# Substitutions in a nanobody against bleomycin resistance protein

The target is a bleomycin resistance protein from the Bacteroidota/Chlorobiota group.

Target sequence: MSQIKFKGIPTFRIFNYNEAVEFYINFLGFTIDWEHRFAPSEPVYMQISRNELTLHLSENKRFQTGVIIFIDTKGIEEFHNELVERNTAKSIPEVSETDWQTLQMEIEDPFGNLLRFNETI

Starting nanobody, numbered sequentially rather than by an antibody scheme: QVQLVETGGGSVQAGDSLTLSCAASERLSRILFIGWYRQVPGKEREPVAALLVAADITNYADSVEGRFTISRDNAKNTMYLRMSSLKPEDTAVYYCAAFALDPSGRAKDYWGQGTQVTVSS

Co-folded model of the target and the binder:
């Protein structure tokens, strides 16, 4: 058997550190693992994670927005309930059944990136 | 327990070149950032050059851009700062730094003890 292992970490372009923290940490329940700036006024580059999901967020102009990630999920309805209970000011996308016997919830961040949570029934 | 050690400092004439080396006493599991900083007595330590390993992005302070080059030899686990066209204003204690995961997976800063670079006019 192969010993080769992969773990992908997508990078999302962000435009505002505080909005990113509000959305990813305070709303989606991610944790900041580390962050870095070359100097205090320079663009941030950071890693966030929740469980098996790890993302990089970058204010650097070299990155474009509009990234879509497909997130293979267990417990999608429990996750949706958590978001509903935590959110007081936003409409949360419903979990819907797809034509391929999966449950799906698509959440767009404030910067135009899309998180597509999907769970096989 | 991991120590960074700078070598290659010394006294040179304006216009000369020097290369600083930085080696870790033990292998770091995952290096996220590497960088060089410098400090003139009575002033705050300032960033000189950095490499954000995760995104392959280099940064240089304006005062050294075009004259200094940060690089890394992965096989030797060694970081370098090649300094050319040195000026008396470059006189300082130079520190190498790394931000890396420790064996438990926590991100941690590692600093060297510093090496003196003196540039005479």
């Amino acid at each position: 058997m192969s010993q080769i292992k992969f773990k992908g970490i997508p990078t999302f372009r962000i435009f505002n550190y505080n909005e990113a923290v509000e959305f990813y940490i305070n709303f989606l329940g991610f944790t900041i693992d580390w962050e870095h700036r070359f100097a205090p006024s320079e663009p941030v580059y950071m890693q966030i994670s929740r469980n098996e999901l790890t993302l990089h967020l970058s204010e650097n102009k070299r990155f474009q927005t509009g990234v879509i990630i497909f997130i293979d999920t267990k417990g999608i309805e429990e996750f949706h309930n958590e978001l509903v209970e935590r959110n007081t000011a936003k409409s949360i996308p419903e979990v819907s059944e797809t034509d391929w016997q999966t449950l799906q919830m698509e959440i767009e961040d404030p910067f135009g990136n899309l998180l597509r949570f999907n769970e096989t029934i | 327990q991991v120590q960074l050690v700078e070598t290659g400092g010394g006294s040179v004439q304006a216009g000369d070149s020097l290369t600083l080396s930085c080696a870790a006493s033990e292998r770091l599991s995952r290096i996220l950032f590497i960088g060089w900083y410098r400090q003139v007595p009575g002033k705050e330590r300032e960033p000189v050059a950095a490499l954000l390993v995760a995104a392959d992005i280099t940064n240089y302070a304006d005062s050294v851009e075009g004259r200094f080059t940060i690089s890394r030899d992965n096989a030797k686990n060694t970081m370098y700062l090649r300094m050319s066209s040195l000026k008396p204003e470059d006189t300082a204690v130079y520190y190498c730094a790394a931000f890396a995961l420790d064996p438990s997976g926590r991100a941690k800063d590692y600093w060297g003890q510093g090496t003196q670079v003196t540039v005479s006019s």

All binding outcomes here are computed from predicted structures; nothing is measured.

## Ala107Arg

At first look, Ala107Arg seems to help predicted binding. In the binder's CDR3, alanine rests against target Trp34, whereas arginine hydrogen-bonds to the backbone of target Glu35. The longer, polar side chain probably gains enough from this bond to offset lost packing, including that of binder Phe99 against Trp34. This mutant becomes the current lead.

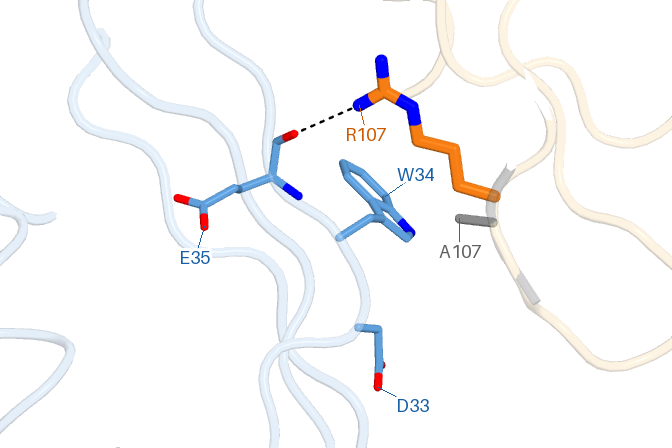
Ala107Arg near target Asp33, Trp34 and Glu35, with the old side chain gray, the new one orange and target residues blue. Dashes in these pictures mark polar contacts in a single prediction; some don't hold up in repeat predictions, and the text doesn't count them.

## Pro103Glu

The Pro103Glu complex is predicted to be about as tight as that of the current lead. Neither residue makes a steady target contact from this CDR3 position, so the added charge apparently has nothing to work with. Proline stays.

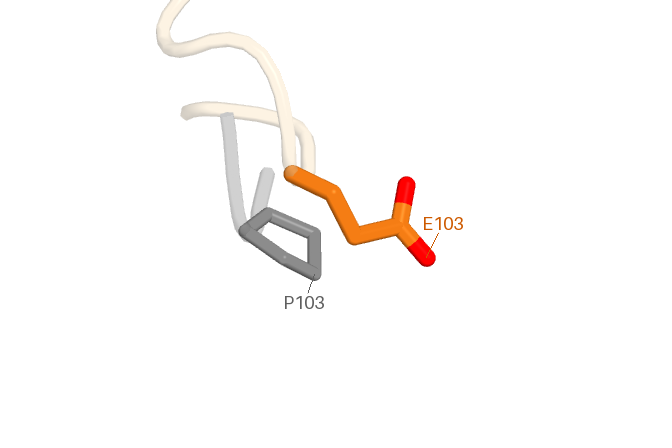
Pro103Glu, with no target residue close enough to draw.

## Asn59Arg, Ala100Val and Gly105Leu

With Asn59Arg, Ala100Val and Gly105Leu together, predicted engagement of the target strengthens. In CDR2, Arg59 keeps asparagine's contact with target Phe38 and adds a salt bridge to target Glu42. In CDR3, where Gly105 had no stable partner, Leu105 lies against target Ile9 and Thr54, and its backbone hydrogen-bonds to target Gln47. Position 100 has no lasting contact before or after.

Elsewhere, binder Phe33 and Ala54 replace Leu52 and Ala55 against target Tyr45, and framework Pro47 meets target Ala39. The charge pair and the leucine's nonpolar packing are plausible contributors, but their effects cannot be separated. All three substitutions carry forward.

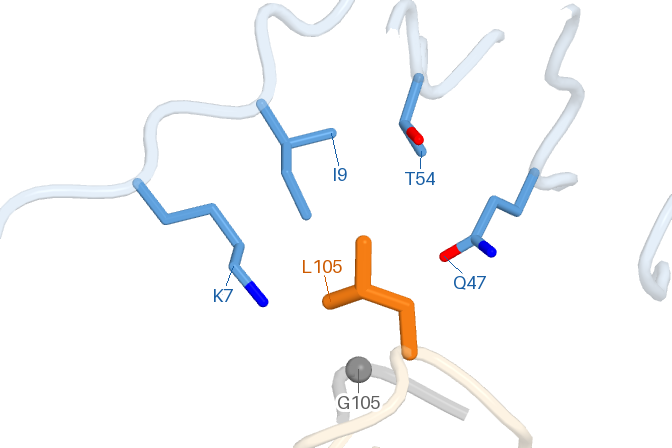
Gly105Leu near target Lys7, Ile9, Gln47 and Thr54, with the old binder laid onto the new pose.

## Thr58Pro

Assessed against the target, Thr58Pro shows a large loss in predicted affinity. This CDR2 position has no steady target contact in either form, yet binder Phe33 loses target Trp34 and binder Ala54 loses target Tyr45. Proline restricts the backbone and removes its amide hydrogen, which may distort the support for the contacting residues. Threonine stays.

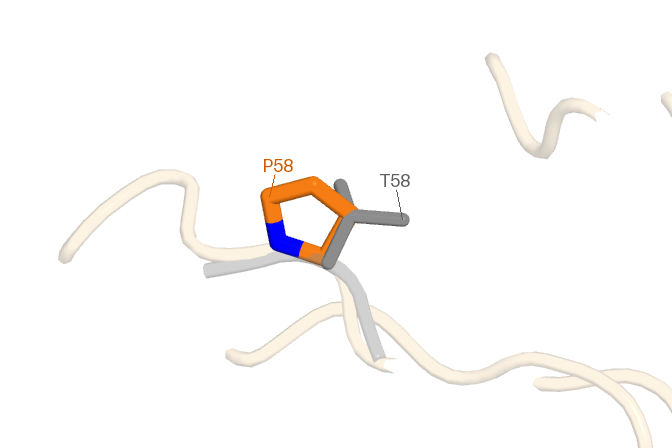
Thr58Pro, with no target residue within drawing range.

## Asp109Thr

Bearing Asp109Thr, the binder is expected to bind far less strongly. Neither side chain at this CDR3 site holds the target. Binder Asp56 gains a backbone hydrogen bond to target Arg62, while binder Ala54 leaves target Tyr45. These shifts do not readily explain so large a loss; the aspartate may help shape its own loop. It is retained.

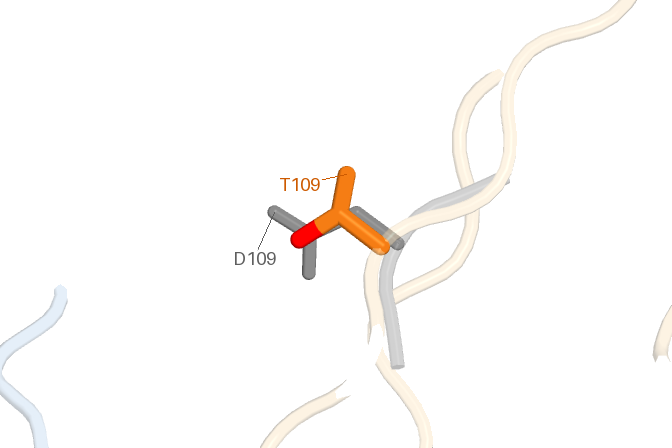
Asp109Thr, with no target residue near enough to show.

## Pro103Glu in the updated lead

A second look at Pro103Glu suggests it is again neutral for predicted binding. Where proline had no steady contact, glutamate now grazes target Lys7. The charges are complementary, but such a glancing approach seems to add little. The current lead stands.

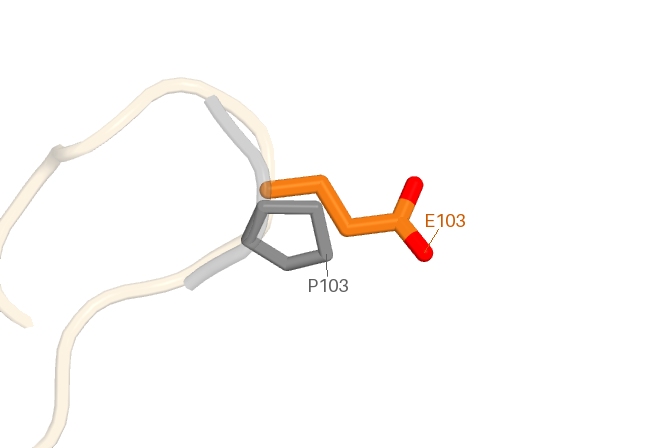
Pro103Glu in the updated lead, with no target residue drawn.

## Thr58Pro, Pro103Glu and Arg107Ala

The complex carrying Thr58Pro, Pro103Glu and Arg107Ala is modelled as far weaker than that of the current lead. Binder Ala107 keeps the contact with target Trp34 that arginine also makes in this lead, but loses the bond to target Glu35. Binder positions 58 and 103 remain without steady partners.

The binder's Phe33 and Ala54 lose the same contacts as with Thr58Pro alone. That substitution could account for the large drop, leaving the cost of removing arginine unclear. None is kept.

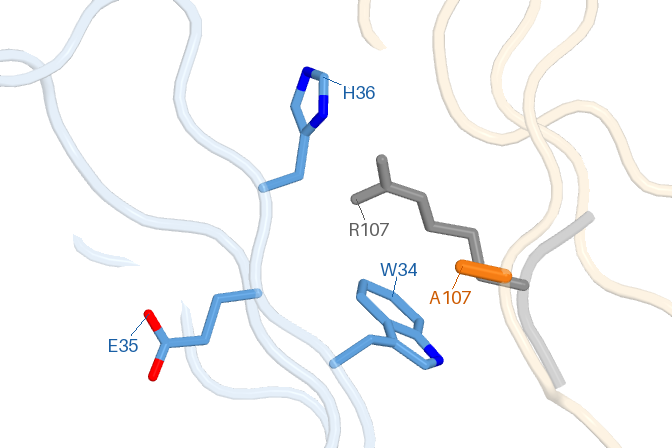
Arg107Ala beside target Trp34, Glu35 and His36.

## Asp56Gly

With Asp56Gly, computed engagement of the target intensifies. Aspartate in CDR2 leans on target Arg62, while glycine only brushes it, and neighboring binder Ala55 gains contact with target Tyr45. Removing an acid beside an arginine might sound costly, but their modelled contact was packing rather than a salt bridge. Glycine's small size and backbone freedom may let the loop settle better. This mutant becomes the current lead.

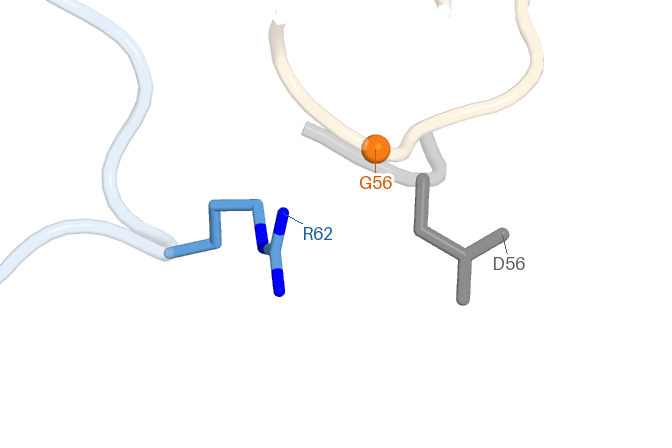
Asp56Gly beside target Arg62.

## Ile57Thr

Set against the target, Ile57Thr shows essentially no change in predicted affinity. The CDR2 isoleucine sits against target Asn60 and Arg62, which the smaller threonine scarcely reaches, and binder Ala55 loses target Phe63. These contacts may contribute little, or a polar residue may suit these polar neighbors enough to compensate. Isoleucine stays.

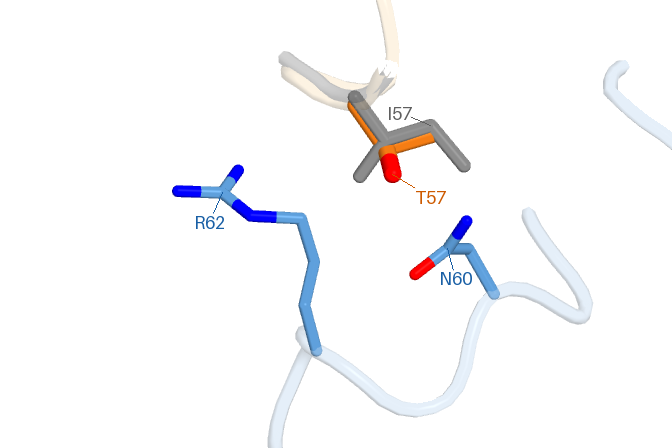
Ile57Thr beside target Asn60 and Arg62.

## Ala55Met

Carrying Ala55Met, the binder is predicted to bind with about the same strength. This CDR2 alanine already contacts target Tyr45 and Phe63, with a backbone hydrogen bond to target Arg62. Methionine preserves these and adds target Asn60, but ordering a long, flexible side chain may cancel the benefit. The current lead is unchanged.

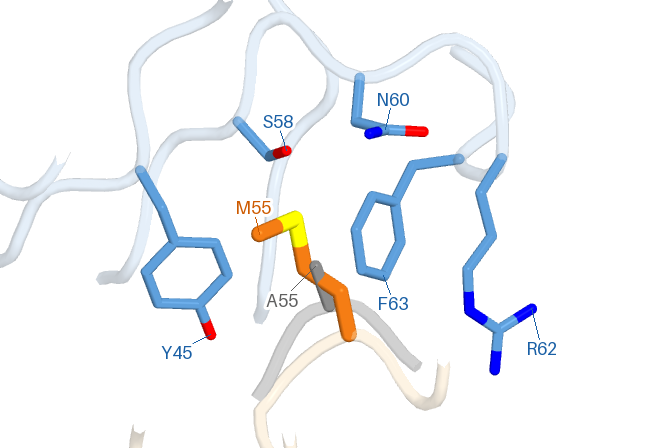
Ala55Met among target Tyr45, Ser58, Asn60, Arg62 and Phe63.

## Leu32Met, Ile57Arg and Arg59Leu

Taken together, Leu32Met, Ile57Arg and Arg59Leu seem to hurt predicted binding. In CDR1, Met32 keeps target Trp34 and adds target Tyr45. Binder Arg57 trades packing against target Asn60 and Arg62 for a hydrogen bond to Asn60. Binder Leu59 still meets target Phe38 but cannot form the salt bridge to Glu42. That lost charge pair is a reasonable suspect, though it is not tested alone. The mutant is dropped.

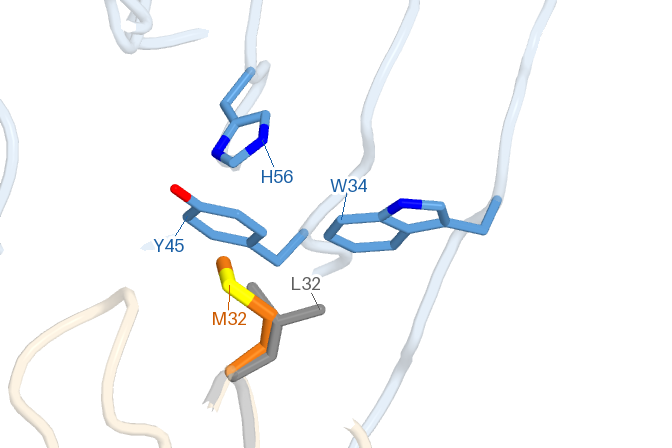
Leu32Met near target Trp34, Tyr45 and His56.

## Arg59Asn, Leu105Gly and Arg107Ala

The complex with Arg59Asn, Leu105Gly and Arg107Ala is predicted to be much weaker than that of the current lead. These reversions remove the side chains that reached target Glu42, the Ile9 and Thr54 patch, and the Glu35 backbone. No reliable binding arrangement emerges, so new contacts cannot be described. The three residues appear important as a group, and the lead keeps them.

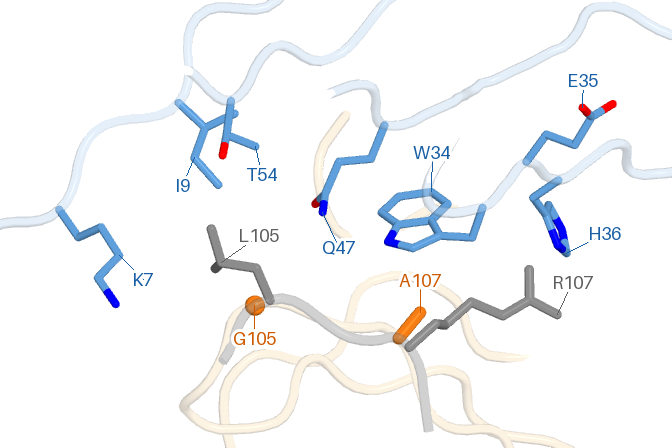
Leu105Gly and Arg107Ala laid onto the earlier design's pose, near target Ile9, Trp34, Glu35, Gln47 and Thr54.

## Leu101Thr

With Leu101Thr, predicted engagement of the target wanes. Both CDR3 residues touch target Trp34, so contact partners alone do not explain the result. The shorter, more polar threonine probably covers the indole ring less well. Leucine stays.

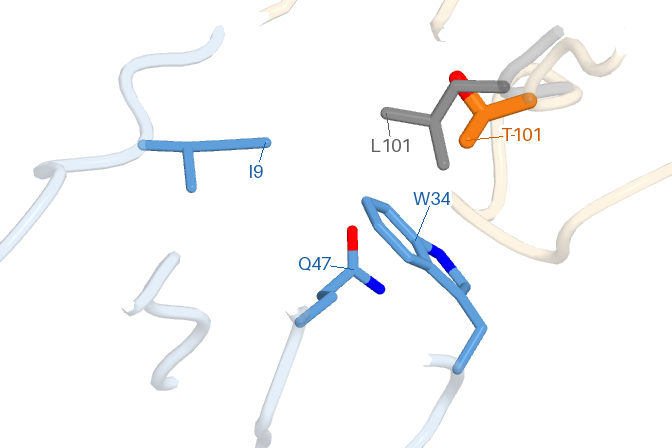
Leu101Thr near target Ile9, Trp34 and Gln47.

## Leu101Phe, Leu105Lys and Arg107Phe

The mutant combining Leu101Phe, Leu105Lys and Arg107Phe shows a large loss in computed affinity. Binder Phe101 keeps target Trp34 and adds Asp33. Binder Lys105 abandons target Lys7, Ile9, Thr54 and Gln47 for a salt bridge to Asp33 and a hydrogen bond to Ser49. Binder Phe107 retains target Trp34 but loses the Glu35 bond.

Binder Pro103 also loses the backbone hydrogen bond to target Lys7 that it makes in the lead, and binder Leu52 replaces Ala54 against target Tyr45. The new polar contacts apparently cannot repay the disruption of CDR3, although no single substitution can be blamed. None carries forward.

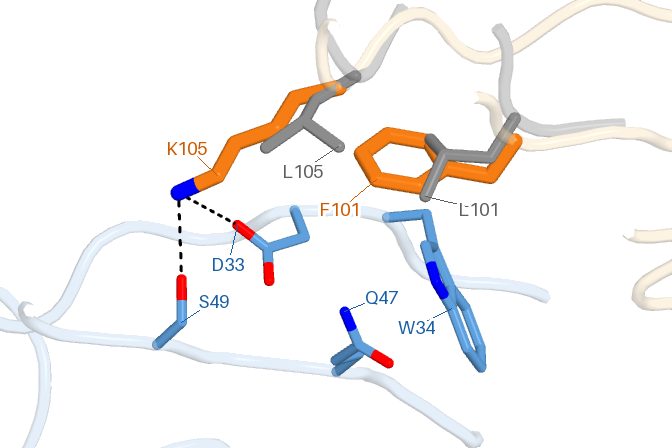
Leu105Lys and Leu101Phe near target Asp33, Trp34, Gln47 and Ser49, with the old binder laid onto the new pose.

## Phe33Tyr

Bearing Phe33Tyr, the binder is expected to bind less strongly. The CDR1 phenylalanine touches target Trp34, His36 and Tyr45, whereas tyrosine keeps only His36. Binder Ala55 also loses Tyr45. The added hydroxyl may fit poorly in this aromatic cluster and displace the ring. Phenylalanine stays.

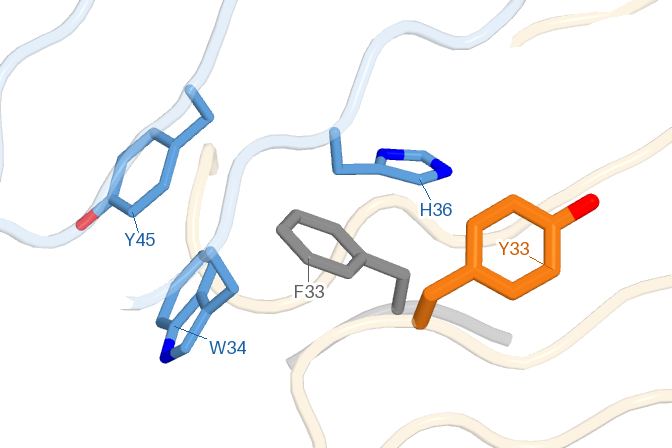
Phe33Tyr among target Trp34, His36 and Tyr45.

## The final design and the target's preferences

The best design combines Asp56Gly, Asn59Arg, Ala100Val, Gly105Leu and Ala107Arg. Its predicted binding is far better than the starting nanobody's, with moderate confidence in the modelled interface.

Final sequence: QVQLVETGGGSVQAGDSLTLSCAASERLSRILFIGWYRQVPGKEREPVAALLVAAGITRYADSVEGRFTISRDNAKNTMYLRMSSLKPEDTAVYYCAAFVLDPSLRRKDYWGQGTQVTVSS

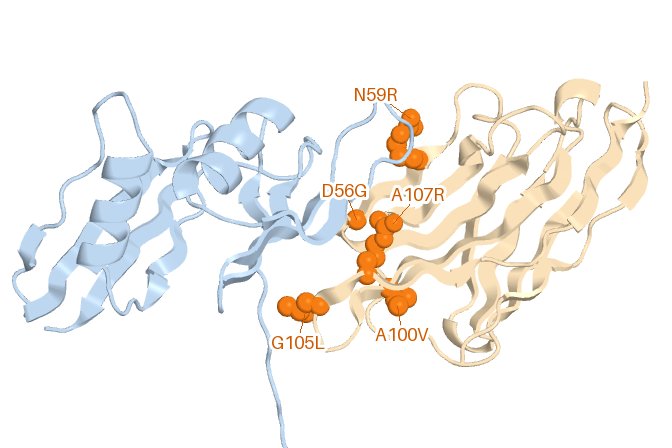
The final complex, with the target pale blue, the binder pale orange and side chains that differ from the start as orange spheres.

The predictions favor nonpolar cover for the target's aromatic strand residues: binder Phe33 against Trp34, His36 and Tyr45, and binder Leu101 against Trp34. Beside this patch, they favor arginine at binder position 107, reaching the target's Glu35 backbone. They also favor binder Arg59 pairing with target Glu42 and hydrophobic Leu105 against target Ile9 and Thr54, though the evidence for these two comes only from combined substitutions.

In CDR2, glycine is preferred to aspartate at 56, while methionine at 55 and threonine at 57 are tolerated without gain, as is glutamate at 103 in CDR3. The predictions argue against the more polar Tyr33 and Thr101, and against replacing the binder's contacting side chains at 59, 105 and 107 together. They also strongly disfavor proline at 58 and threonine at 109, even though neither binder position steadily touches the target.